Reading side-chain changes in a nanobody against TusB

The target is sulfurtransferase complex subunit TusB from Nitrospirota: MKILHIIRREEDNIIHEVIDHDRAVGDVSVLLIQDGVLSRFNANGEIFASINDVLARGINVQYELIDYPSMCQLIVEHDKVVVW

The starting nanobody, numbered sequentially along its chain, is: QVQLVESVGGLVQPGDSLRLSCAASGPTSRILRMAWFRQVPGKEREFVSHISRSGIPKYADSVEGRFTISRDSAKRTVYLQMNTLAPEDTAAYYCAARTTFAGKATSEENYDSWGQGTLVTVSS

Predicted structure:
Amino acid sequence: MKILHIIRREEDNIIHEVIDHDRAVGDVSVLLIQDGVLSRFNANGEIFASINDVLARGINVQYELIDYPSMCQLIVEHDKVVVW
Amino acid sequence: QVQLVESVGGLVQPGDSLRLSCAASGPTSRILRMAWFRQVPGKEREFVSHISRSGIPKYADSVEGRFTISRDSAKRTVYLQMNTLAPEDTAAYYCAARTTFAGKATSEENYDSWGQGTLVTVSS
């Protein structure tokens, strides 16, 4: 089962707990958009960030940066999408 | 259908270095990640390294610090610089490419194009 977590705000303990639970039952990807790009995730795993939202905030991140067409592809590839 | 061609491997001595290359052809604009895997005869193929389209490298623990993955500016060729080679690095090395995002990048089942493999032998 492929599960995508889209995070629109800075993460908190609840978000991390749900992601950790989902990793036990499936393949998890994380997409950071809007203020979610300010989050602090371990660089391990499949973590992506919106290039537009990173550039708009003038920050540097170590996640793979993707554009809107790639975000659409990422969404279509997953069986379940969870939005925060 | 992305096609991948690895460079010729070789026979080297412990402590030597070797650089492998993998040239991609066909619809290479669809490639989202390229990787190296290796297989010791009688064992499962294991992850060595991958590099994202944006150039972010990742390594298996067994090779981190000794191997370096890189790509050219045209993003059609990926390289594996293997330093401080040891007999346990003896394997067939395979280049792989994926055109999808979902699934672990360290798992061979998520790669849809493969080279034929090239043998690297580190003598004892």

Every structure and effect on binding here is a computed estimate, and none has been measured.

1. Is predicted binding increased, decreased or unchanged by R33N, S52D, T100A and F101L? Result: Greatly decreased, with no reliable pose. In the starting binder, Arg33 (CDR1) forms salt bridges with target Glu46 and Glu64, and Ser52 (CDR2) lies against Glu64. In CDR3, Thr100 rests on target Glu77, and Phe101 covers Phe48, Ile66, Ser70, Gln73 and Leu74. Removing a positive charge and adding a negative one beside Glu64 is a plausible cause. The starting design remains the current lead.

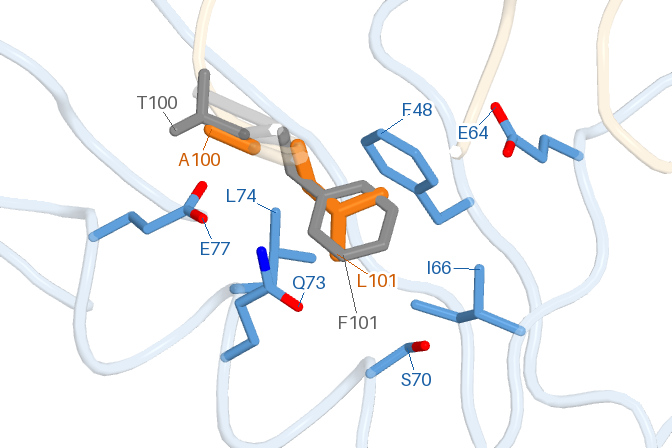
F101L and T100A near target Phe48, Leu74 and Glu77, with old side chains gray, new ones orange and target residues blue. These views use one predicted model apiece and draw its polar contacts as dashes; the text counts only contacts that most of the models share.

2. Suppose we introduce L32R, I56K and G103D. Is binding predicted to drop? Result: Yes, steeply. Binder Leu32 (CDR1) only grazes target Glu64 and Gln73, Ile56 (CDR2) leans on Glu64, and Gly103 (CDR3) skims Asp27 and Glu46. An aspartate might be repelled by those last acids, but the mutant has no dependable pose to check, and we discard it.

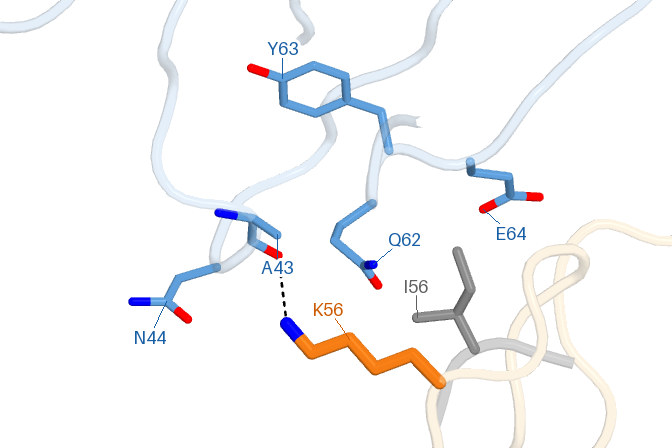
I56K beside target Gln62, Tyr63 and Glu64.

3. Do R33W, S52K, T99R and F101V raise, lower or preserve predicted binding? Result: They lower it greatly. Binder Trp33 trades the salt bridges for packing on target Glu64 and Ile66 and a hydrogen bond to Ser70, while Lys52 pairs with Glu64. In CDR3, Arg99 loses the backbone hydrogen bond Thr99 made to target Gln73, and the smaller Val101 misses Ile66. The binder shifts, breaking its Lys58 bond to the backbone of target Ala43. The gains apparently cannot cover the losses, so the lead stands.

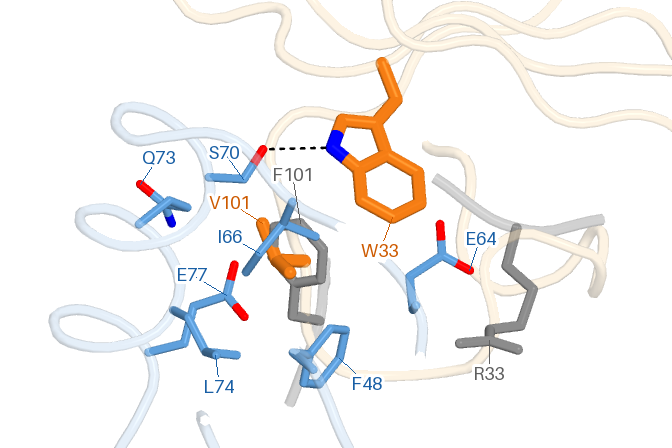
F101V and R33W with target Phe48, Glu64, Ile66 and Ser70.

4. Tighter or looser predicted binding after S52T, S54D, A102S and G103Y? Result: Much looser, and no trustworthy pose emerges. In the lead, CDR2 Ser52 and Ser54 lie by target Glu64, while CDR3 Ala102 nestles against Lys2, Glu77 and His78. Tyrosine may crowd the space beside binder Gly103, though we cannot separate the replacements. None is kept.

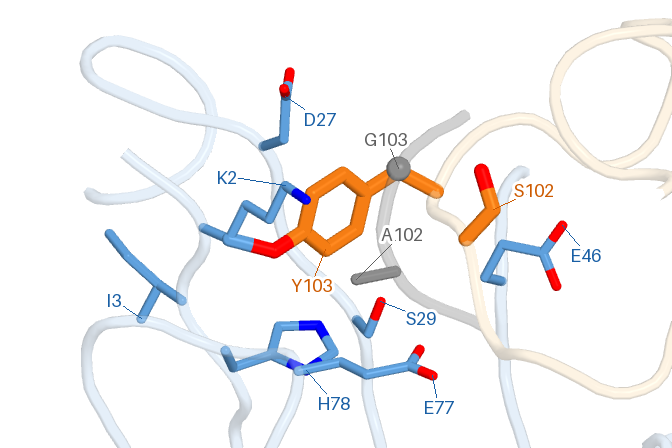
G103Y and A102S near target Lys2, Asp27, Glu46 and Glu77.

5. How would you classify predicted binding with R33L and F101M: increased, decreased or unchanged? Result: Decreased. Binder Met101 keeps the contacts of phenylalanine, but Leu33 has no lasting partner. The binder shifts, and CDR2 leaves target Glu64 and Ala43 for Asp67 and Pro69. This suggests that the positive charge at binder position 33 helps hold the pose. We keep the starting design.

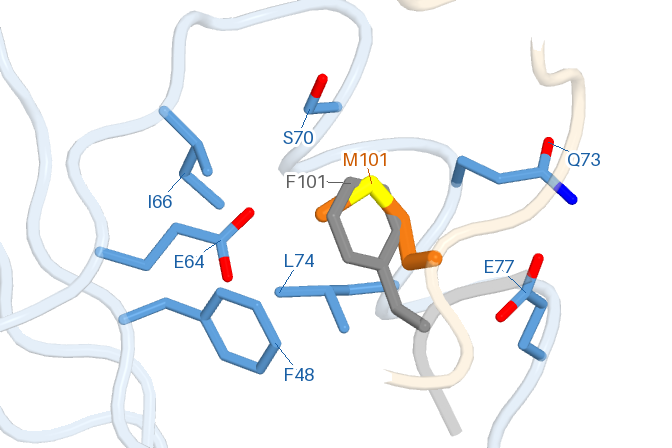
F101M against target Phe48, Ile66 and Leu74.

6. Assume R33K and S54D are introduced. Is binding predicted to fall? Result: No, it is predicted to rise. Binder Lys33 keeps the salt bridge to target Glu64, although the one to Glu46 goes. Binder Asp54, replacing a serine that hardly made contact, hydrogen-bonds to the backbone of target Leu65. That bond may outweigh having a negative charge close to Glu64. This mutant becomes the current lead.

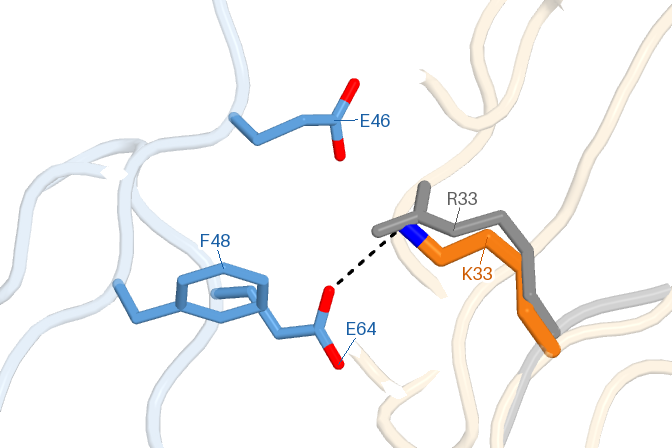
R33K with target Glu46, Phe48 and Glu64.

7. Would K58N and T100G raise, lower or preserve predicted binding? Result: They lower it. In CDR2, Lys58 by now only brushes target Ala43, and Asn58 has no stable contact. Binder Gly100 gives up threonine's packing on target Glu77, and binder Ala102 loses its packing there too. Glycine may leave CDR3 less supported against the target helix. The lead is unchanged.

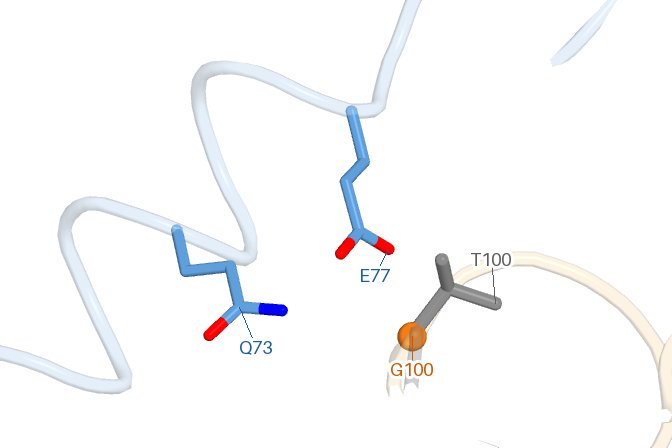
T100G beside target Gln73 and Glu77.

8. With L32Q, I56S and F101L, is the modelled binding tighter or looser? Result: Tighter. Where leucine hardly reached, binder Gln32 hydrogen-bonds to target Ser70 and Gln73, a good use of an amide beside polar helix residues. Binder Ser56 largely lets go of target Glu64. Leu101 loses target Ile66 and Gln73 but retains Phe48, Ser70, Leu74 and its backbone bond to Glu77. Binder Asp54 also settles against target Leu65, clear of Glu64's charge. The polar gains seem to outweigh the lost packing, and all three replacements enter the lead.

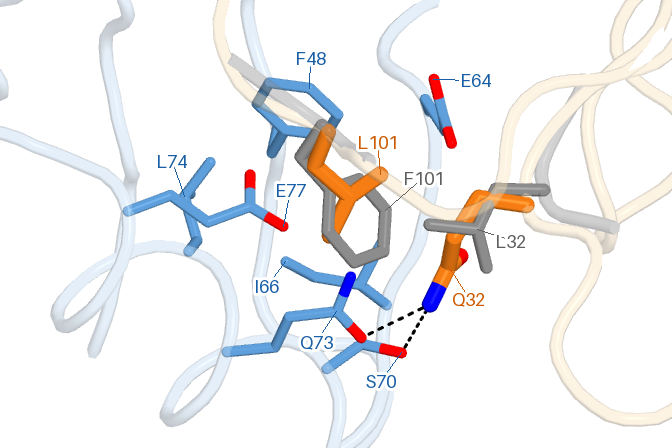
F101L and L32Q with target Phe48, Ser70, Gln73 and Leu74.

9. Do S52A, S56R, K58R and E108P leave predicted binding increased, decreased or unchanged? Result: Increased. Binder Arg56 lies along target Gln62 and Tyr63 and hydrogen-bonds to the backbone of Val61 and Tyr63. Binder position 58 switches from the backbone of target Ala43 to that of Gln62. Arginine's reach and hydrogen-bond donors probably suit this loop's carbonyls. Binder Ala52 packs on target Glu64 as serine did, and CDR3 position 108 makes no lasting contact either way. All four are carried forward.

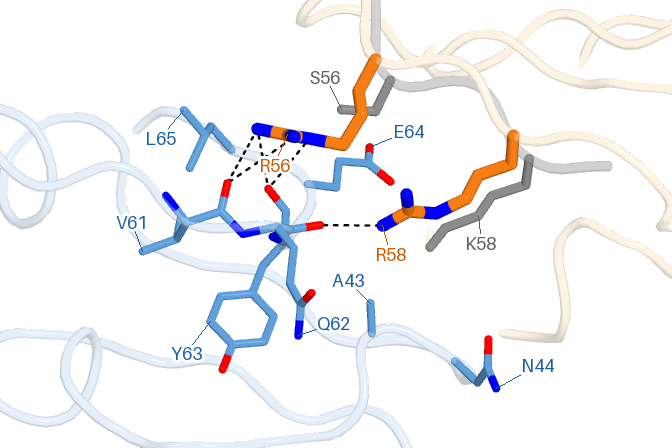
S56R and K58R along target Val61, Gln62 and Tyr63.

10. If we make K33R, D54L and L101N, is binding predicted to drop? Result: Yes, sharply, and the pose becomes uncertain. Binder position 33 stays positive, but leucine cannot reproduce Asp54's side-chain bond to target Leu65. Polar Asn101 is also a poor chemical match for target Phe48 and Leu74. Either could matter, and the lead stays.

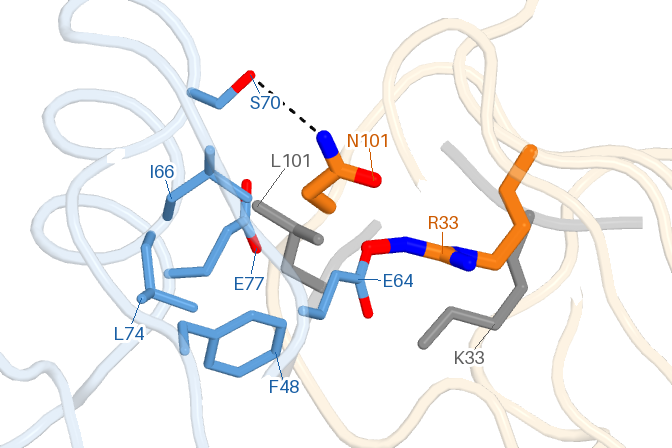
L101N and K33R near target Phe48, Glu64 and Leu74.

11. Is predicted binding raised, lowered or preserved by R53Y, T100L and A102N? Result: Greatly lowered. In CDR2, Arg53 hydrogen-bonds to target Ser70, whereas Tyr53 only skims Asp67. Binder Leu100 still rests on target Glu77. Binder Asn102 adds a hydrogen bond to Glu77 and touches Lys2, but loses alanine's packing on Glu77 and His78. These exchanges do not clearly explain so large a fall. We reject the mutant.

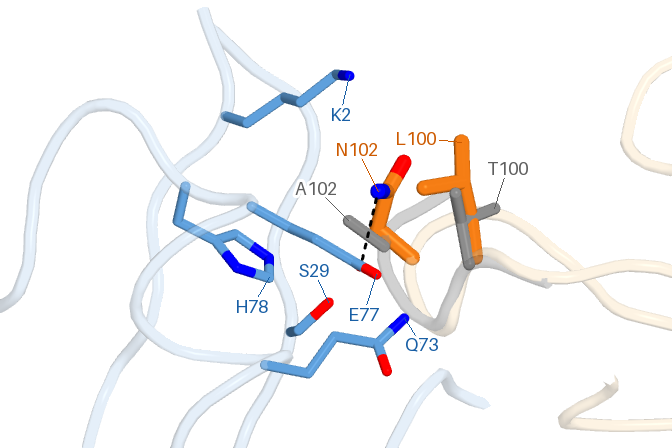
A102N and T100L with target Lys2, Glu77 and His78.

12. Should we expect tighter or looser binding from K33N, D54G, T100N and G103Y? Result: Far looser, with no credible pose. The binder gives up the side chains that bond to target Glu64 and Leu65, alters Thr100 against Glu77, and adds bulk near Glu46. Losing those polar anchors could be enough, so the lead is retained.

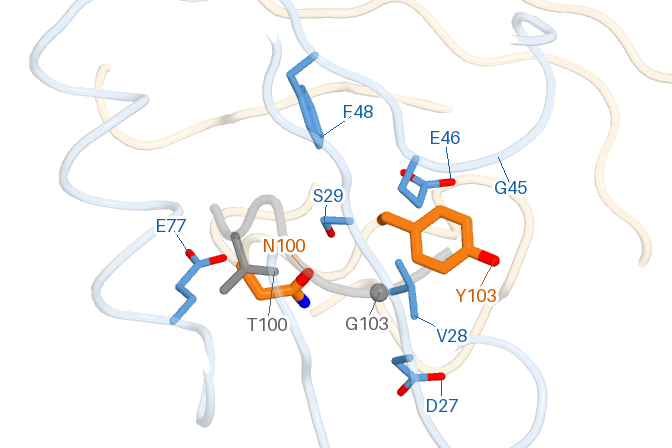
G103Y and T100N, laid onto the lead's pose, near target Asp27, Glu46 and Glu77.

13. Increased, decreased or unchanged: what is predicted for binding with A52K, G103E and A105V? Result: Strongly decreased, without a settled pose. Binder Ala52 sits against target Glu64, while in CDR3 Gly103 grazes Glu46 and the Ala105 backbone bonds to it. Every replacement adds bulk, and Glu103 may also be repelled by target Glu46. None is adopted.

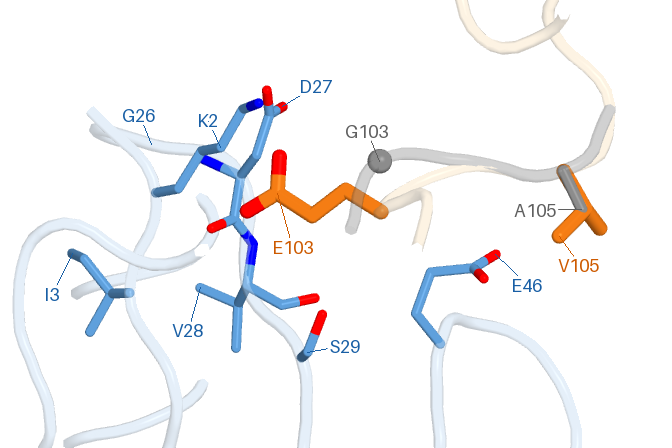
G103E and A105V, laid onto the lead's pose, near target Asp27, Ser29 and Glu46.

14. Assume R58Y and G103V. Does predicted binding drop? Result: Yes, a long way. Binder Tyr58 loses arginine's bond to the target Gln62 backbone and finds no firm substitute. Binder Val103 gains packing on target Asp27, Val28 and Glu46, but a greasy, branched residue may suit neither those acids nor the shape of CDR3. The lead holds.

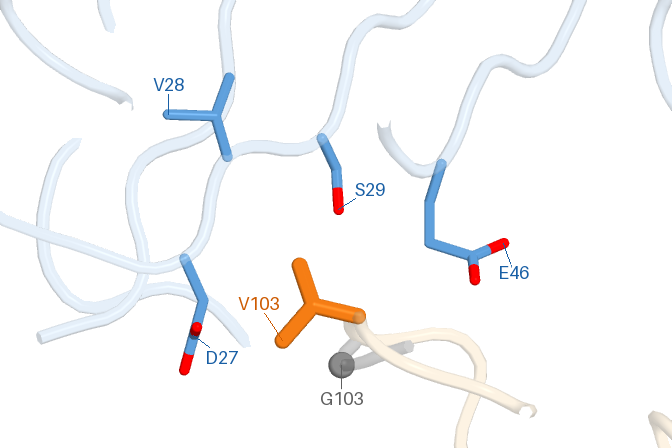
G103V against target Asp27, Val28 and Glu46.

15. Do R56K, T100H, G103L and A105L raise, lower or preserve expected binding? Result: They lower it severely, leaving no reliable pose. Binder Lys56 keeps its charge but may not span the target Val61 and Tyr63 backbone as arginine does. CDR3 also grows beside target Glu77 and Glu46. The cause is unresolved, and we keep the lead.

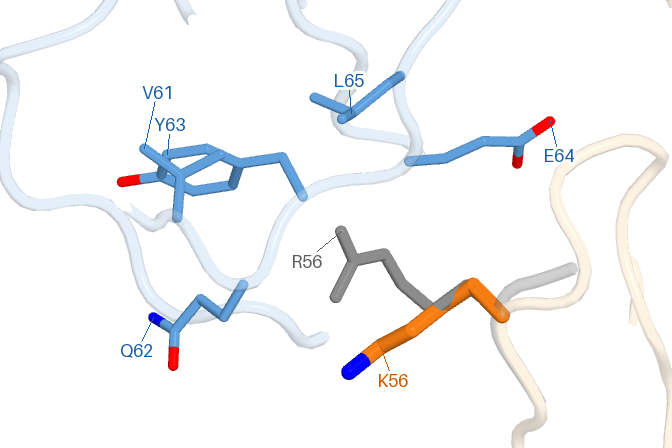
R56K, laid onto the lead's pose, beside target Val61, Gln62 and Tyr63.

16. Tighter or looser in the prediction after D54V, R58I and K104Y? Result: Much looser. Binder Val54 packs on target Ile51, Leu65, Ile66 and Asp67 but loses the Leu65 hydrogen bond, and Ile58 releases Gln62. In CDR3, Tyr104 packs on target Gly45 and Glu46 and bonds through its backbone to Glu46, which lysine scarcely reached. Binder Arg53 gains a salt bridge to target Asp67, yet Arg56 leaves Tyr63 and Ala52 leaves Glu64. The original CDR2 grip seems worth more than the new contacts, so the lead stays.

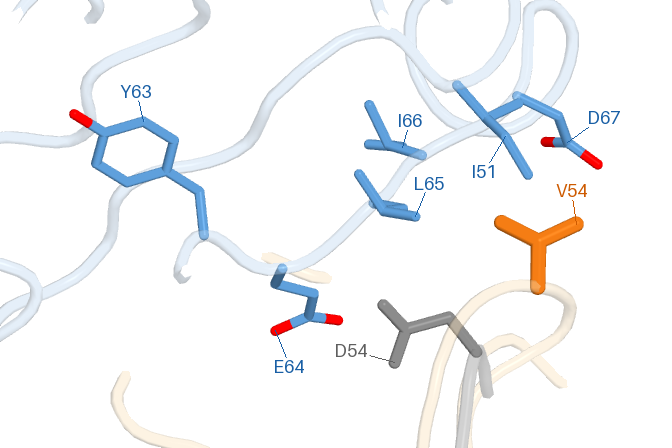
D54V with target Ile51, Leu65, Ile66 and Asp67.

17. With K33R, L101F and G103Y, is predicted binding increased, decreased or unchanged? Result: Greatly decreased, and no convincing pose appears. Binder Arg33 and Phe101 both fitted in the starting design, against target Glu64 and Phe48 respectively. Suspicion therefore falls on Tyr103 near target Glu46, although the reversions may fit this lead differently. The mutant is set aside.

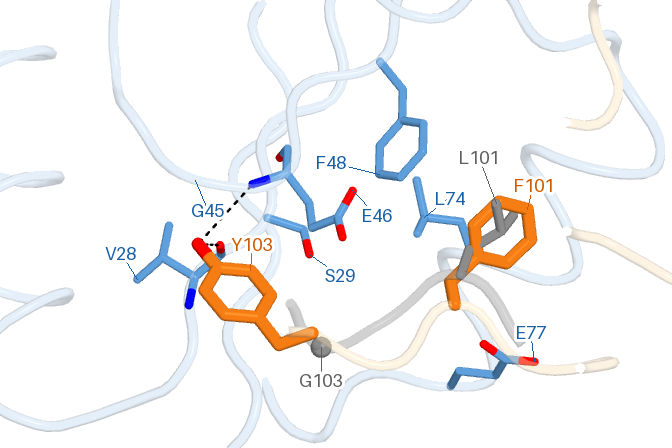
L101F and G103Y near target Glu46, Phe48 and Leu74.

The best design is mutant 9, which carries L32Q, R33K, S52A, S54D, I56R, K58R, F101L and E108P. It has a confidently modelled interface and is predicted to bind far better than the start: QVQLVESVGGLVQPGDSLRLSCAASGPTSRIQKMAWFRQVPGKEREFVSHIARDGRPRYADSVEGRFTISRDSAKRTVYLQMNTLAPEDTAAYYCAARTTLAGKATSPENYDSWGQGTLVTVSS

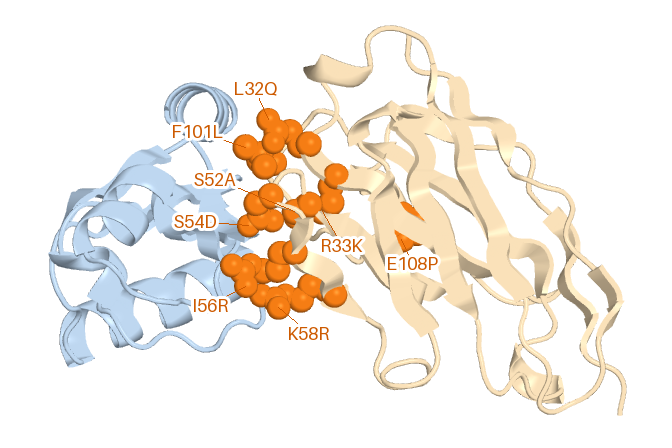
The final complex, with the target pale blue, the binder pale orange and side chains that differ from the start as orange spheres.

What does TusB want from a binder? Because the replacements came in groups, each preference is an inference. The predictions favor a positive residue at binder position 33 facing target Glu64, with a small neighbor at 52. They favor hydrogen bonds to the target backbone from Val61 to Leu65, supplied by binder Asp54, Arg56 and Arg58. At the target helix, they favor polar binder Gln32 and Arg53 by Ser70, and a hydrophobic residue such as Leu101 over Phe48 and Leu74. Binder Thr99, Thr100, Ala102 and Ala105 complete the fit, chiefly through backbone bonds and packing at target Gln73, Glu77 and Glu46.

The predictions argue against neutralizing binder position 33, trading CDR2 hydrogen bonds for hydrophobic packing, or disturbing Thr100. They also favor leaving binder Gly103 alone, since every mutant that gave it a side chain is predicted to bind far worse.